# Side-chain swaps in a minibinder against a Bacteroidota nucleotidyltransferase

Target, a nucleotidyltransferase from Bacteroidota: MDYLKINFEAMRFGPMRPTFDALERTFRKFNIDFYLIGAFARDLWLNHLEVLPERRTTLDVDFCVYIKSQQDFHALKLHLSQEEKFIADDEPYRMHAPDQTIIDLIPFGGIEQGHSVYLDGNPPMELSVFGNLQVLEHAEEIYLNDQTFKVCTLPGLCILKLIASHEKPERLEKDLGDFYYILDNYFEIAADTLYNGNHDDLIDNDFDPHVAAAKVLGRQLLPILKESSALATLFKRILNKLLGRFNAGEIDEMYVYEPNDLQIKRLKLISSLLGEIDGSVESFTGKN

Starting binder, 63 residues: SREVKRTLRIIAEAGLSPEEVREALEELLEETDDRRDRFDIIFILKHLERNGTPINAVILAFA

Computed backbone of the complex, before any changes:
Amino acid sequence: MDYLKINFEAMRFGPMRPTFDALERTFRKFNIDFYLIGAFARDLWLNHLEVLPERRTTLDVDFCVYIKSQQDFHALKLHLSQEEKFIADDEPYRMHAPDQTIIDLIPFGGIEQGHSVYLDGNPPMELSVFGNLQVLEHAEEIYLNDQTFKVCTLPGLCILKLIASHEKPERLEKDLGDFYYILDNYFEIAADTLYNGNHDDLIDNDFDPHVAAAKVLGRQLLPILKESSALATLFKRILNKLLGRFNAGEIDEMYVYEPNDLQIKRLKLISSLLGEIDGSVESFTGKN
Amino acid sequence: SREVKRTLRIIAEAGLSPEEVREALEELLEETDDRRDRFDIIFILKHLERNGTPINAVILAFA
């Protein structure tokens, strides 16, 4: 597979080029594995595929960074402040680049306790990173200005967005909306995959392009979900809640709503996606 | 658009040969400015090139 090349000017990244150079230089100096996530990663994929005609302005650039310890995370941030002139935010994961770009550095890996990272503060901040290890193991490499960056895939972003929406009710509308944006547009994202032969069973006499794409998304989630039965169980549970299917005694009113025409279409897409996951994930998680 | 969807239905139901379908879709594409309509027509054309079945069902999926 050829690496994706990204033109900073074409993607409106031109003003951010010095910031990305400083970050890459710093991550390389510290031998830190780093991954683009969030809205920036989504926009990279969608711009490359020419799916979205317009992009949101002034977005945070979110990175996940593989960090062994609190000391290593502090050293990374100190270097960015002292040598690259970044300014620390009150939020311990956030920094401001000299060009005023907001940079979030979400640590994960050796620094974790359970599924969380506890960042400096009074009291310490708890940051859930559940799923990051599994999702980011499947990140793809791209070229940005002749250098490689790892970028969270769109299926991976779907997992992270749904987990975040479930864990933080105050973010439900935003993170769920981000998931729906990917889902609603997945036919344009997955079209090449549909006609390259791997999903011929989805192109039948009842072909629906959006349903077929939702099923492709489900199939693309499987390699990630196979990494953790706990992750797969939670992801499927969130999808079932979106379909109005609750476990006994666990009705969550945040997921109860009167569907309009758009939401009825989304329910069909979610059901189609889930159908690819339920059967296949049960086969995979049969270990022990 | 409704006009593109109507044209796609006519193409699917006219009993055309695969080459006649390709030519009709290429003409439709040249007349179509809407980004999503163009994407849909291009998808059908790429599917036809693969000689995949069912061609008419694929065209009608966008109609």
């Amino acid at each position: 597979m050829d690496y994706l090349k990204i033109n900073f000017e074409a993607m409106r990244f031109g003003p951010m080029r010095p910031t990305f150079d400083a970050l890459e230089r710093t991550f390389r100096k510290f031998n830190i594995d780093f991954y683009l996530i969030g809205a920036f990663a989504r926009d990279l994929w969608l711009n490359h595929l020419e799916v979205l005609p317009e992009r949101r302005t002034t977005l945070d650039v979110d990175f996940c960074v593989y960090i062994k310890s609190q000391q290593d995370f502090h050293a990374l941030k100190l270097h960015l402040s002292q040598e690259e002139k970044f300014i620390a935010d009150d939020e311990p994961y956030r920094m401001h680049a000299p060009d005023q770009t907001i940079i979030d550095l979400i640590p994960f890996g050796g620094i974790e306790q359970g599924h969380s990272v506890y960042l400096d503060g009074n009291p310490p901040m708890e940051l859930s990173v559940f799923g990051n290890l599994q999702v980011l193991e499947h990140a793809e490499e791209i070229y940005l200005n002749d250098q490689t960056f790892k970028v969270c895939t769109l299926p991976g972003l779907c997992i992270l967005k749904l987990i975040a929406s479930h864990e933080k009710p105050e973010r439900l509308e935003k993170d769920l909306g981000d998931f729906y944006y990917i889902l609603d547009n997945y036919f344009e994202i997955a079209a090449d995959t549909l006609y390259n032969g791997n999903h011929d069973d989805l192109i039948d006499n009842d072909f629906d392009p959006h349903v077929a794409a939702a099923k492709v998304l489900g199939r693309q989630l499987l390699p990630i979900l196979k990494e953790s039965s706990a992750l797969a169980t939670l992801f499927k549970r969130i999808l079932n809640k979106l379909l109005g299917r609750f476990n006994a005694g666990e009705i969550d009113e945040m997921y109860v709503y009167e569907p309009n025409d758009l939401q009825i279409k989304r329910l069909k897409l979610i059901s189609s996606l889930l159908g690819e996951i339920d059967g296949s994930v049960e086969s995979f998680t049969g270990k022990n | 658009s409704r006009e593109v969807k109507r044209t796609l239905r006519i193409i699917a139901e006219a009993g055309l040969s695969p080459e006649e379908v390709r030519e009709a879709l290429e003409e439709l594409l040249e007349e179509t400015d809407d980004r999503r309509d163009r994407f849909d027509i291009i998808f059908i054309l790429k599917h036809l090139e693969r000689n995949g079945t069912p061609i008419n069902a694929v065209i009608l999926a966008f109609a």

The site combined a largely hydrophobic patch of the target (Phe187, Ala191, Leu194, Tyr195, Ile203, Phe207, Pro209) with polar residues such as Glu188, Asp200, Asp204 and Asn205. The binder faced it with helices 3 and 4 and the loop between them.

All structures and binding effects here were computed, not measured. Each trial made one swap in the baseline, the best binder so far. Residues numbered above 63 are the target's, and lower numbers are the binder's unless stated otherwise.

## 1. Phe43Tyr

Phe43, in helix 3, lay against Phe187, Ala191, Leu194, Tyr195 and Phe207. All told, the Phe43Tyr variant was predicted to bind far more weakly, and it was dropped. The model could not place it reliably on the target. Tyrosine adds only a hydroxyl, but that polar group was probably costly to bury in so hydrophobic a pocket.

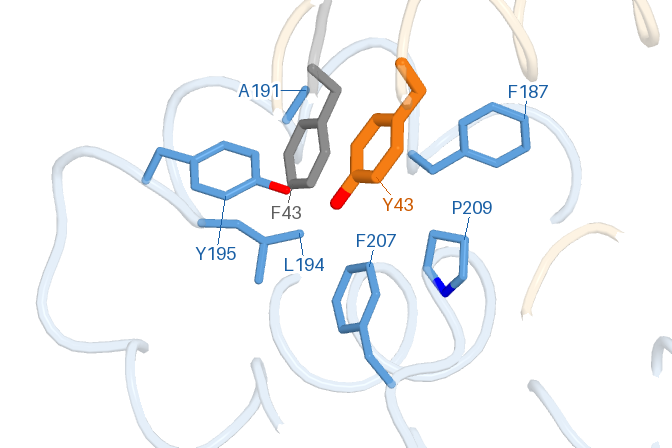
Phe43Tyr near Phe187, Leu194, Tyr195 and Phe207, with the old side chain gray, the new one orange and target residues blue. Only one of the repeated predictions is pictured each time, with dashes for its possible hydrogen bonds; only those that persist from model to model count as bonds in the text.

## 2. Pro54Phe

Pro54, in the loop, touched Ile203, Asp204 and Asn205. Predicted engagement of the target by the Pro54Phe variant intensified, and it became the baseline. Phenylalanine met the same residues, and its broad ring may have covered them more fully. The gain came despite the loss of Arg50's salt bridge to Asp200.

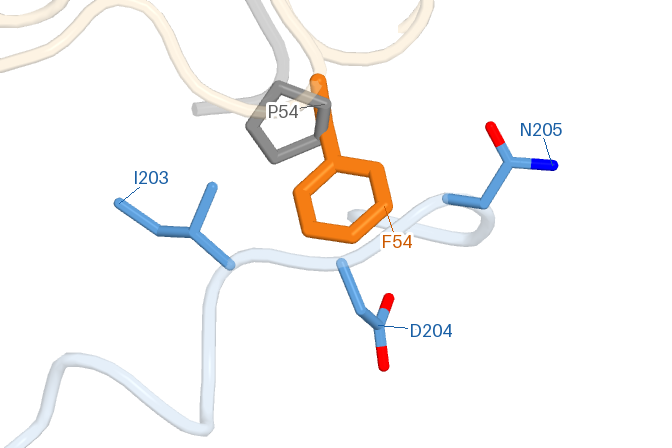
Pro54Phe beside Ile203, Asp204 and Asn205.

## 3. Phe39Ile

Phe39, in helix 3, rested on Phe187, Glu188 and Ala191. Per the model, Phe39Ile probably left recognition of the target about intact, so the baseline stood. Isoleucine reached only Glu188, while the Arg50 bridge to Asp200 returned. The ring's other contacts seemed dispensable.

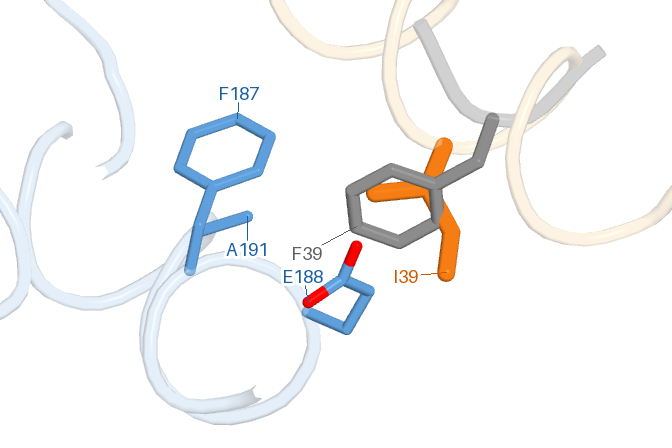
Phe39Ile with Phe187, Glu188 and Ala191.

## 4. Arg50Glu

Arg50, in helix 3, leaned on Tyr195 and hydrogen-bonded to its backbone. All told, the Arg50Glu variant was expected to bind much more weakly and was discarded. No dependable binding geometry emerged. Glutamate cannot donate that hydrogen bond, and its negative charge was probably repelled by nearby Asp200.

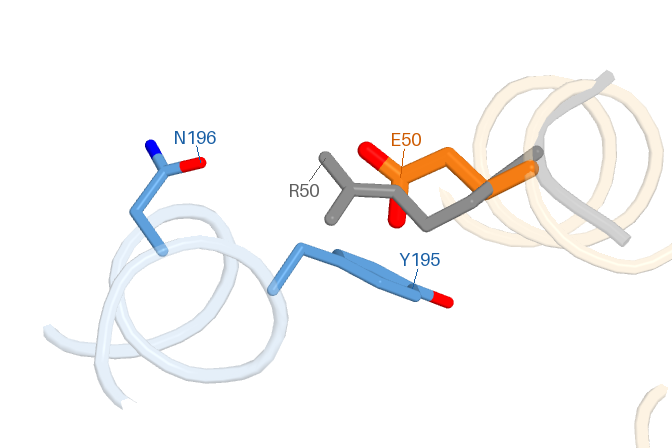
Arg50Glu, overlaid on the earlier design's pose, near Tyr195 and Asn196.

## 5. Asp40Tyr

Asp40, in helix 3, only grazed Phe187. Modelled engagement by the Asp40Tyr variant strengthened, and the swap was carried forward. Tyrosine settled against Phe187 and hydrogen-bonded to Glu188. Arg36 and Phe39 gained contact with the target's Val51, although Arg35 lost a salt bridge to Glu188. Replacing an acid with an aromatic hydrogen-bond donor plausibly suited both the neighboring ring and the carboxylate.

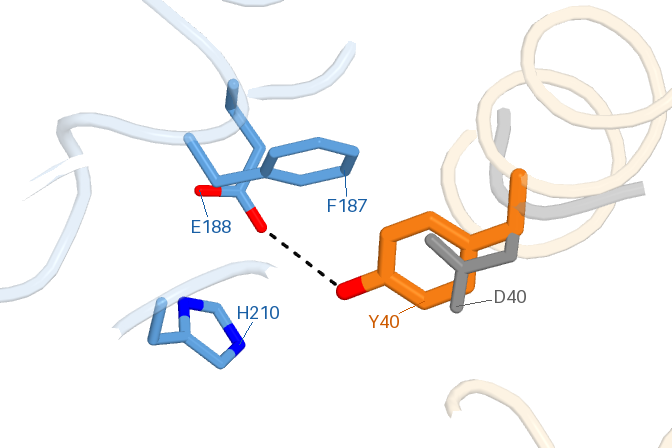
Asp40Tyr with Phe187, Glu188 and His210.

## 6. Phe43Ala

Phe43 still filled the pocket lined by Phe187, Ala191, Leu194, Tyr195 and Phe207. Per the model, Phe43Ala probably impaired recognition severely, and it was not kept. Alanine merely brushed Phe187 and Tyr195, while Arg50 left Tyr195 and Phe62 left Phe207. New contacts from Tyr40 to Glu188 and Arg50 to Asn196 apparently could not offset an emptied pocket.

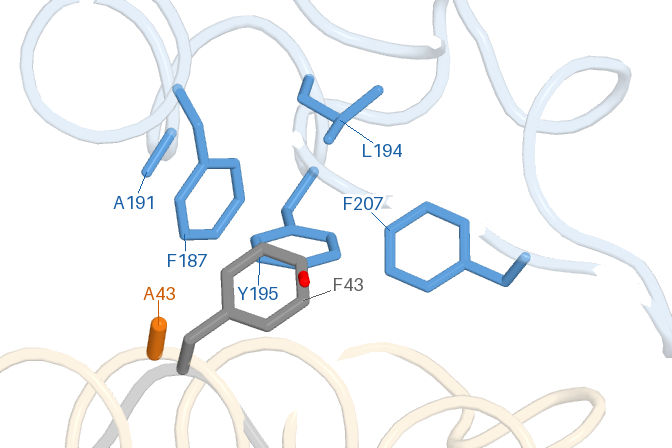
Phe43Ala amid Phe187, Ala191, Leu194, Tyr195 and Phe207.

## 7. Ala57Thr

Ala57, in helix 4, sat against Asn205. All told, the Ala57Thr variant was predicted to bind about as before, leaving the baseline in place. Threonine kept that contact and added none, suggesting room for a slightly larger side chain but no reward for it.

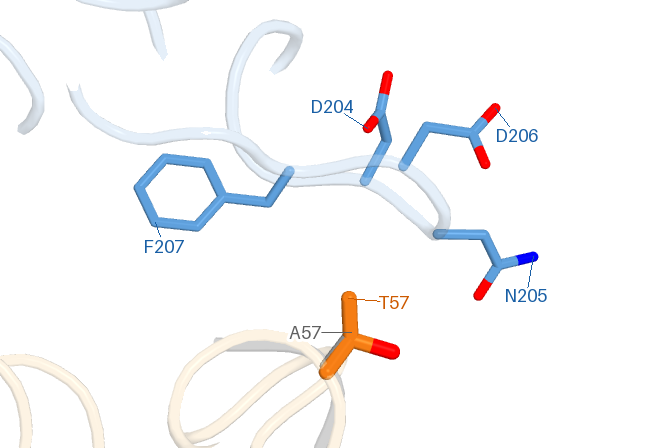
Ala57Thr beside Asp204, Asn205, Asp206 and Phe207.

## 8. Leu48Trp

Leu48, in helix 3, had no lasting contact with the target. Computed engagement by the Leu48Trp variant fell sharply, and it was set aside. Its position on the target became uncertain. Interface contacts did not explain this, but bulky tryptophan may have disturbed the binder's own fold.

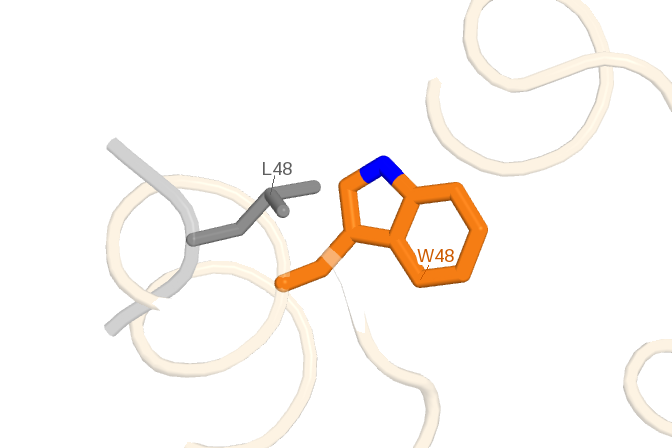
Leu48Trp, with no target residue close enough to draw.

## 9. Phe39Leu

Phe39 now touched the target's Val51 as well as Phe187, Glu188 and Ala191. Per the model, Phe39Leu probably left recognition essentially unchanged, so phenylalanine stayed. Leucine retained Phe187 and Glu188, and Tyr40 came to rest against Glu188. As with isoleucine, a smaller hydrophobic side chain seemed sufficient.

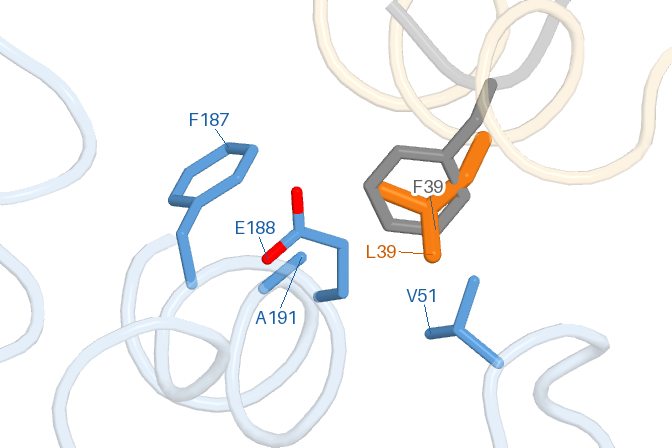
Phe39Leu with the target's Val51, Phe187, Glu188 and Ala191.

## 10. Phe43Met

The Phe43 ring spanned its pocket from Phe187 and Ala191 to Leu194, Tyr195 and Phe207. All told, the Phe43Met variant was predicted to bind more weakly and was dropped. Methionine missed Leu194 and Phe207, and Phe62 also lost Phe207. The penalty was milder than for alanine or tyrosine, consistent with a side chain that was suitably nonpolar but filled the space incompletely.

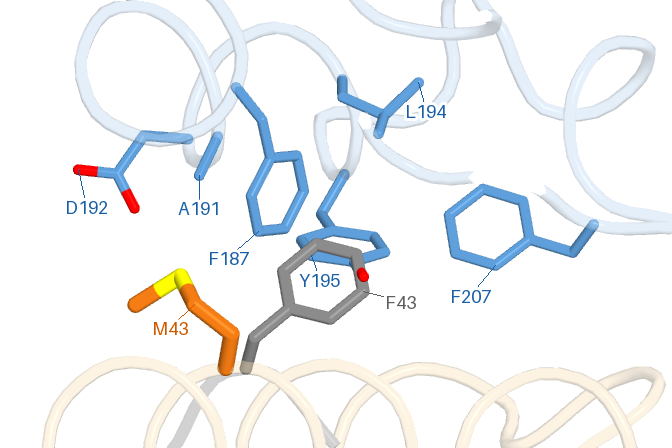
Phe43Met amid Phe187, Ala191, Leu194, Tyr195 and Phe207.

## 11. Glu49Ile

Glu49, in helix 3, made no persistent contact with the target. Predicted engagement by the Glu49Ile variant persisted largely unchanged, and the baseline stood. Isoleucine found no partner either, which likely explains why removing the charge mattered so little.

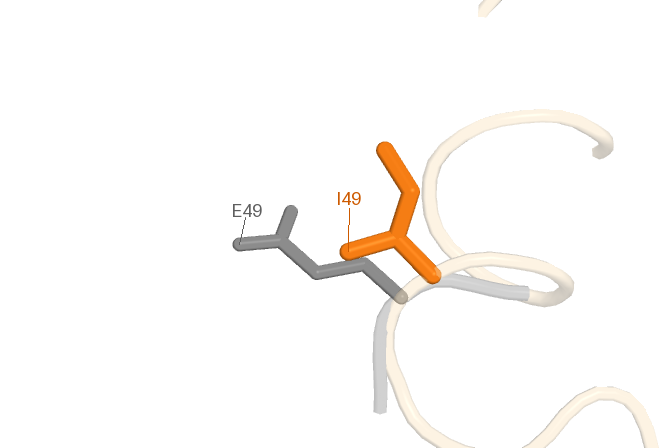
Glu49Ile, with no target residue near enough to show.

## 12. Val58Phe

Val58, in helix 4, nestled against Phe207. Per the model, Val58Phe probably impaired recognition, so valine was retained. The ring reached Ile203 as well as Phe207, but Phe43 lost Leu194, His47 lost its packing against Tyr195, and a salt bridge from Lys46 to Asp192 disappeared. The added bulk may have nudged helix 3 out of place.

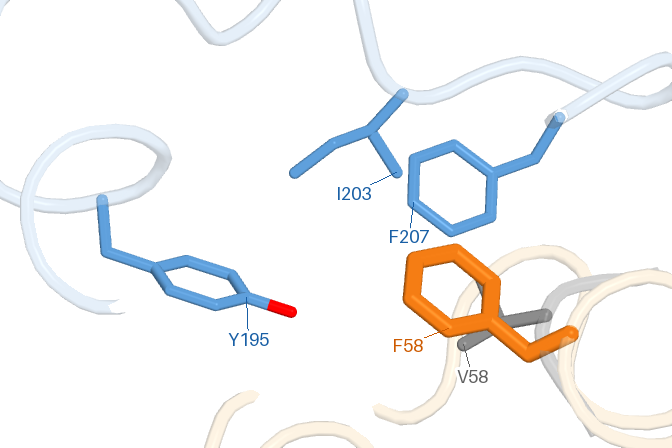
Val58Phe near Tyr195, Ile203 and Phe207.

## 13. His47Ile

His47, in helix 3, touched Tyr195 and Ile203, and its backbone hydrogen-bonded to Tyr195. All told, the His47Ile variant was expected to bind more strongly and became the baseline. Isoleucine lay against both residues without the hydrogen bond. Arg50 gained Asn196 and Gly197, while Lys46 lost its bridge to Asp192. A nonpolar side chain probably matched Tyr195 and Ile203 better than polar histidine had.

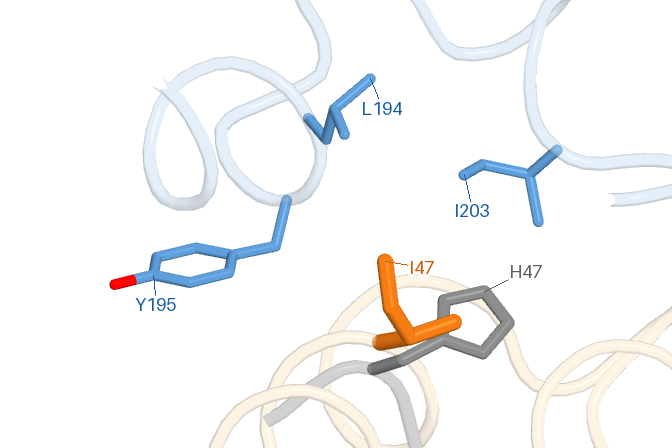
His47Ile with Leu194, Tyr195 and Ile203.

## 14. Tyr40Phe

In this baseline, Tyr40 rested against Phe187. Modelled engagement by the Tyr40Phe variant waned, and tyrosine stayed. Phenylalanine kept the same contact, so the contacts alone offered no explanation. The hydroxyl may have helped through Glu188, although that earlier hydrogen bond was not evident in this baseline.

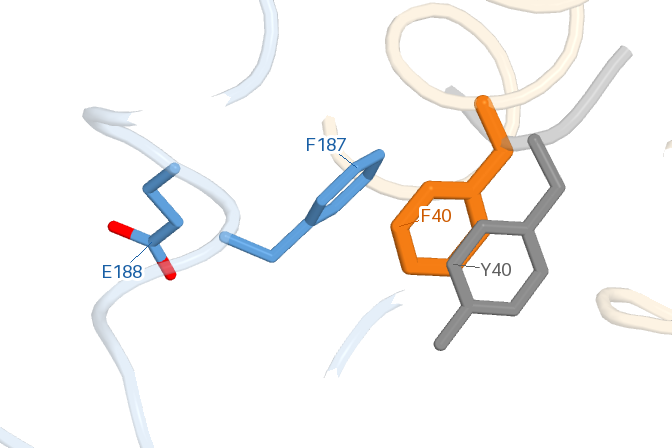
Tyr40Phe beside Phe187 and Glu188.

## 15. Ala57Leu

Ala57 still faced Asn205 from helix 4. Per the model, Ala57Leu probably weakened recognition, and it was discarded. Leucine also touched only Asn205, leaving the cause unclear. Since threonine had been tolerated, leucine may have been too large or too hydrophobic for this polar spot.

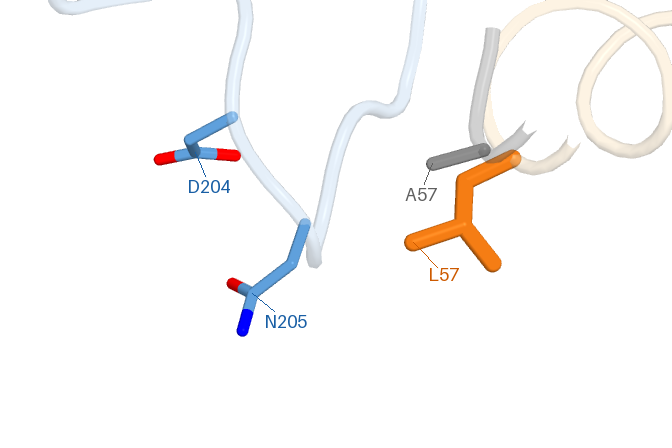
Ala57Leu next to Asp204 and Asn205.

## 16. Lys46Trp

Lys46, in helix 3, lay along Tyr195. All told, the Lys46Trp variant was predicted to bind more weakly and was not adopted. Tryptophan kept Tyr195 and reached the target's Met1, Tyr3 and Leu4, but Phe43 lost contact with Tyr195. The new contacts at the edge may have come at the expense of the central fit.

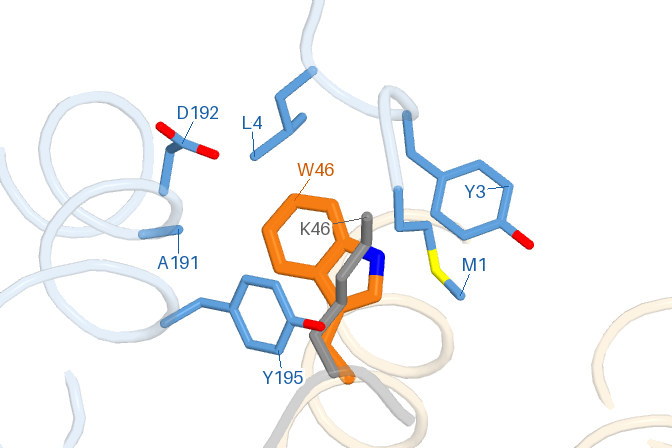
Lys46Trp with the target's Met1, Tyr3, Leu4 and Tyr195.

## 17. Phe54Arg

Phe54, in the loop, covered Ile203, Asp204 and Asn205. Computed engagement by the Phe54Arg variant declined, so the baseline stood. Arginine kept Asp204 and Asn205 but lost Ile203, and it formed no salt bridge with Asp204. Elsewhere, Arg35 gained one with the target's Glu50. Hydrophobic cover of Ile203 appeared more valuable here than a positive charge.

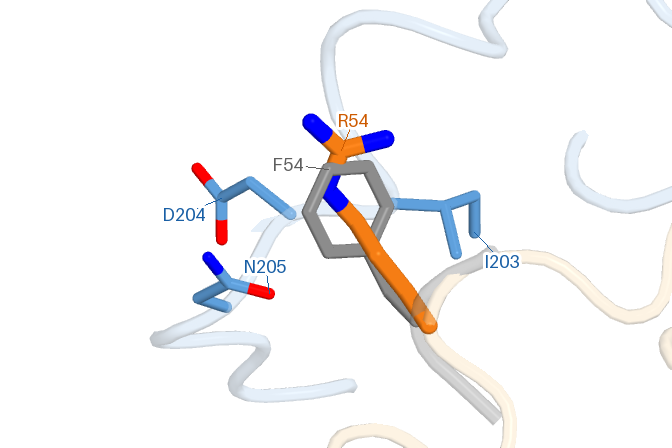
Phe54Arg beside Ile203, Asp204 and Asn205.

## What this target wants from a binder

The best design was Asp40Tyr/His47Ile/Pro54Phe, which had a confidently modelled interface and was predicted to bind far better than the starting binder.

Final binder: SREVKRTLRIIAEAGLSPEEVREALEELLEETDDRRDRFYIIFILKILERNGTFINAVILAFA

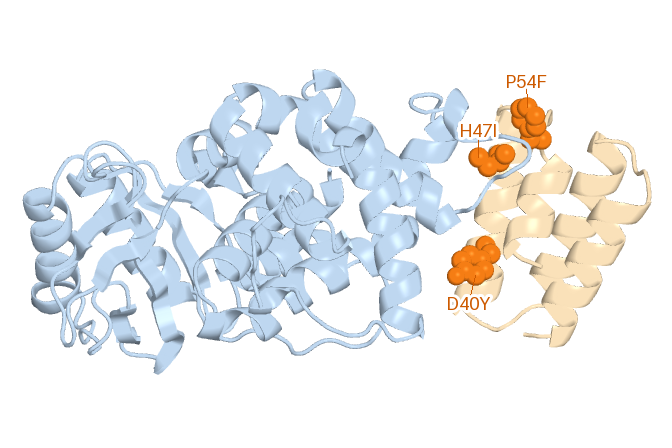
The final complex, with the target pale blue, the binder pale orange and the side chains that differ from the start as orange spheres.

The predictions favored phenylalanine at position 43 as the hydrophobic anchor, since a smaller, more flexible or more polar replacement each did worse. Around it, they favored tyrosine at 40 against Phe187, isoleucine at 47 against Tyr195 and Ile203, and phenylalanine at 54 over Ile203, Asp204 and Asn205. Arginine at 50, which bridged to Asp200 in the final model, was strongly preferred to glutamate.

Position 39 accepted other hydrophobic residues, 49 accepted isoleucine, and 57 suited small side chains. Arg35, Arg36, Ala61 and Phe62 also met the target, but their roles went untested.

The predictions argued against an acid at 50, arginine at 54, and extra bulk at 46, 57, 58 or even 48, which lay off the interface. They favored side chains that matched the local chemistry, whereas reaching more target residues did not help when the packing around Phe43 suffered.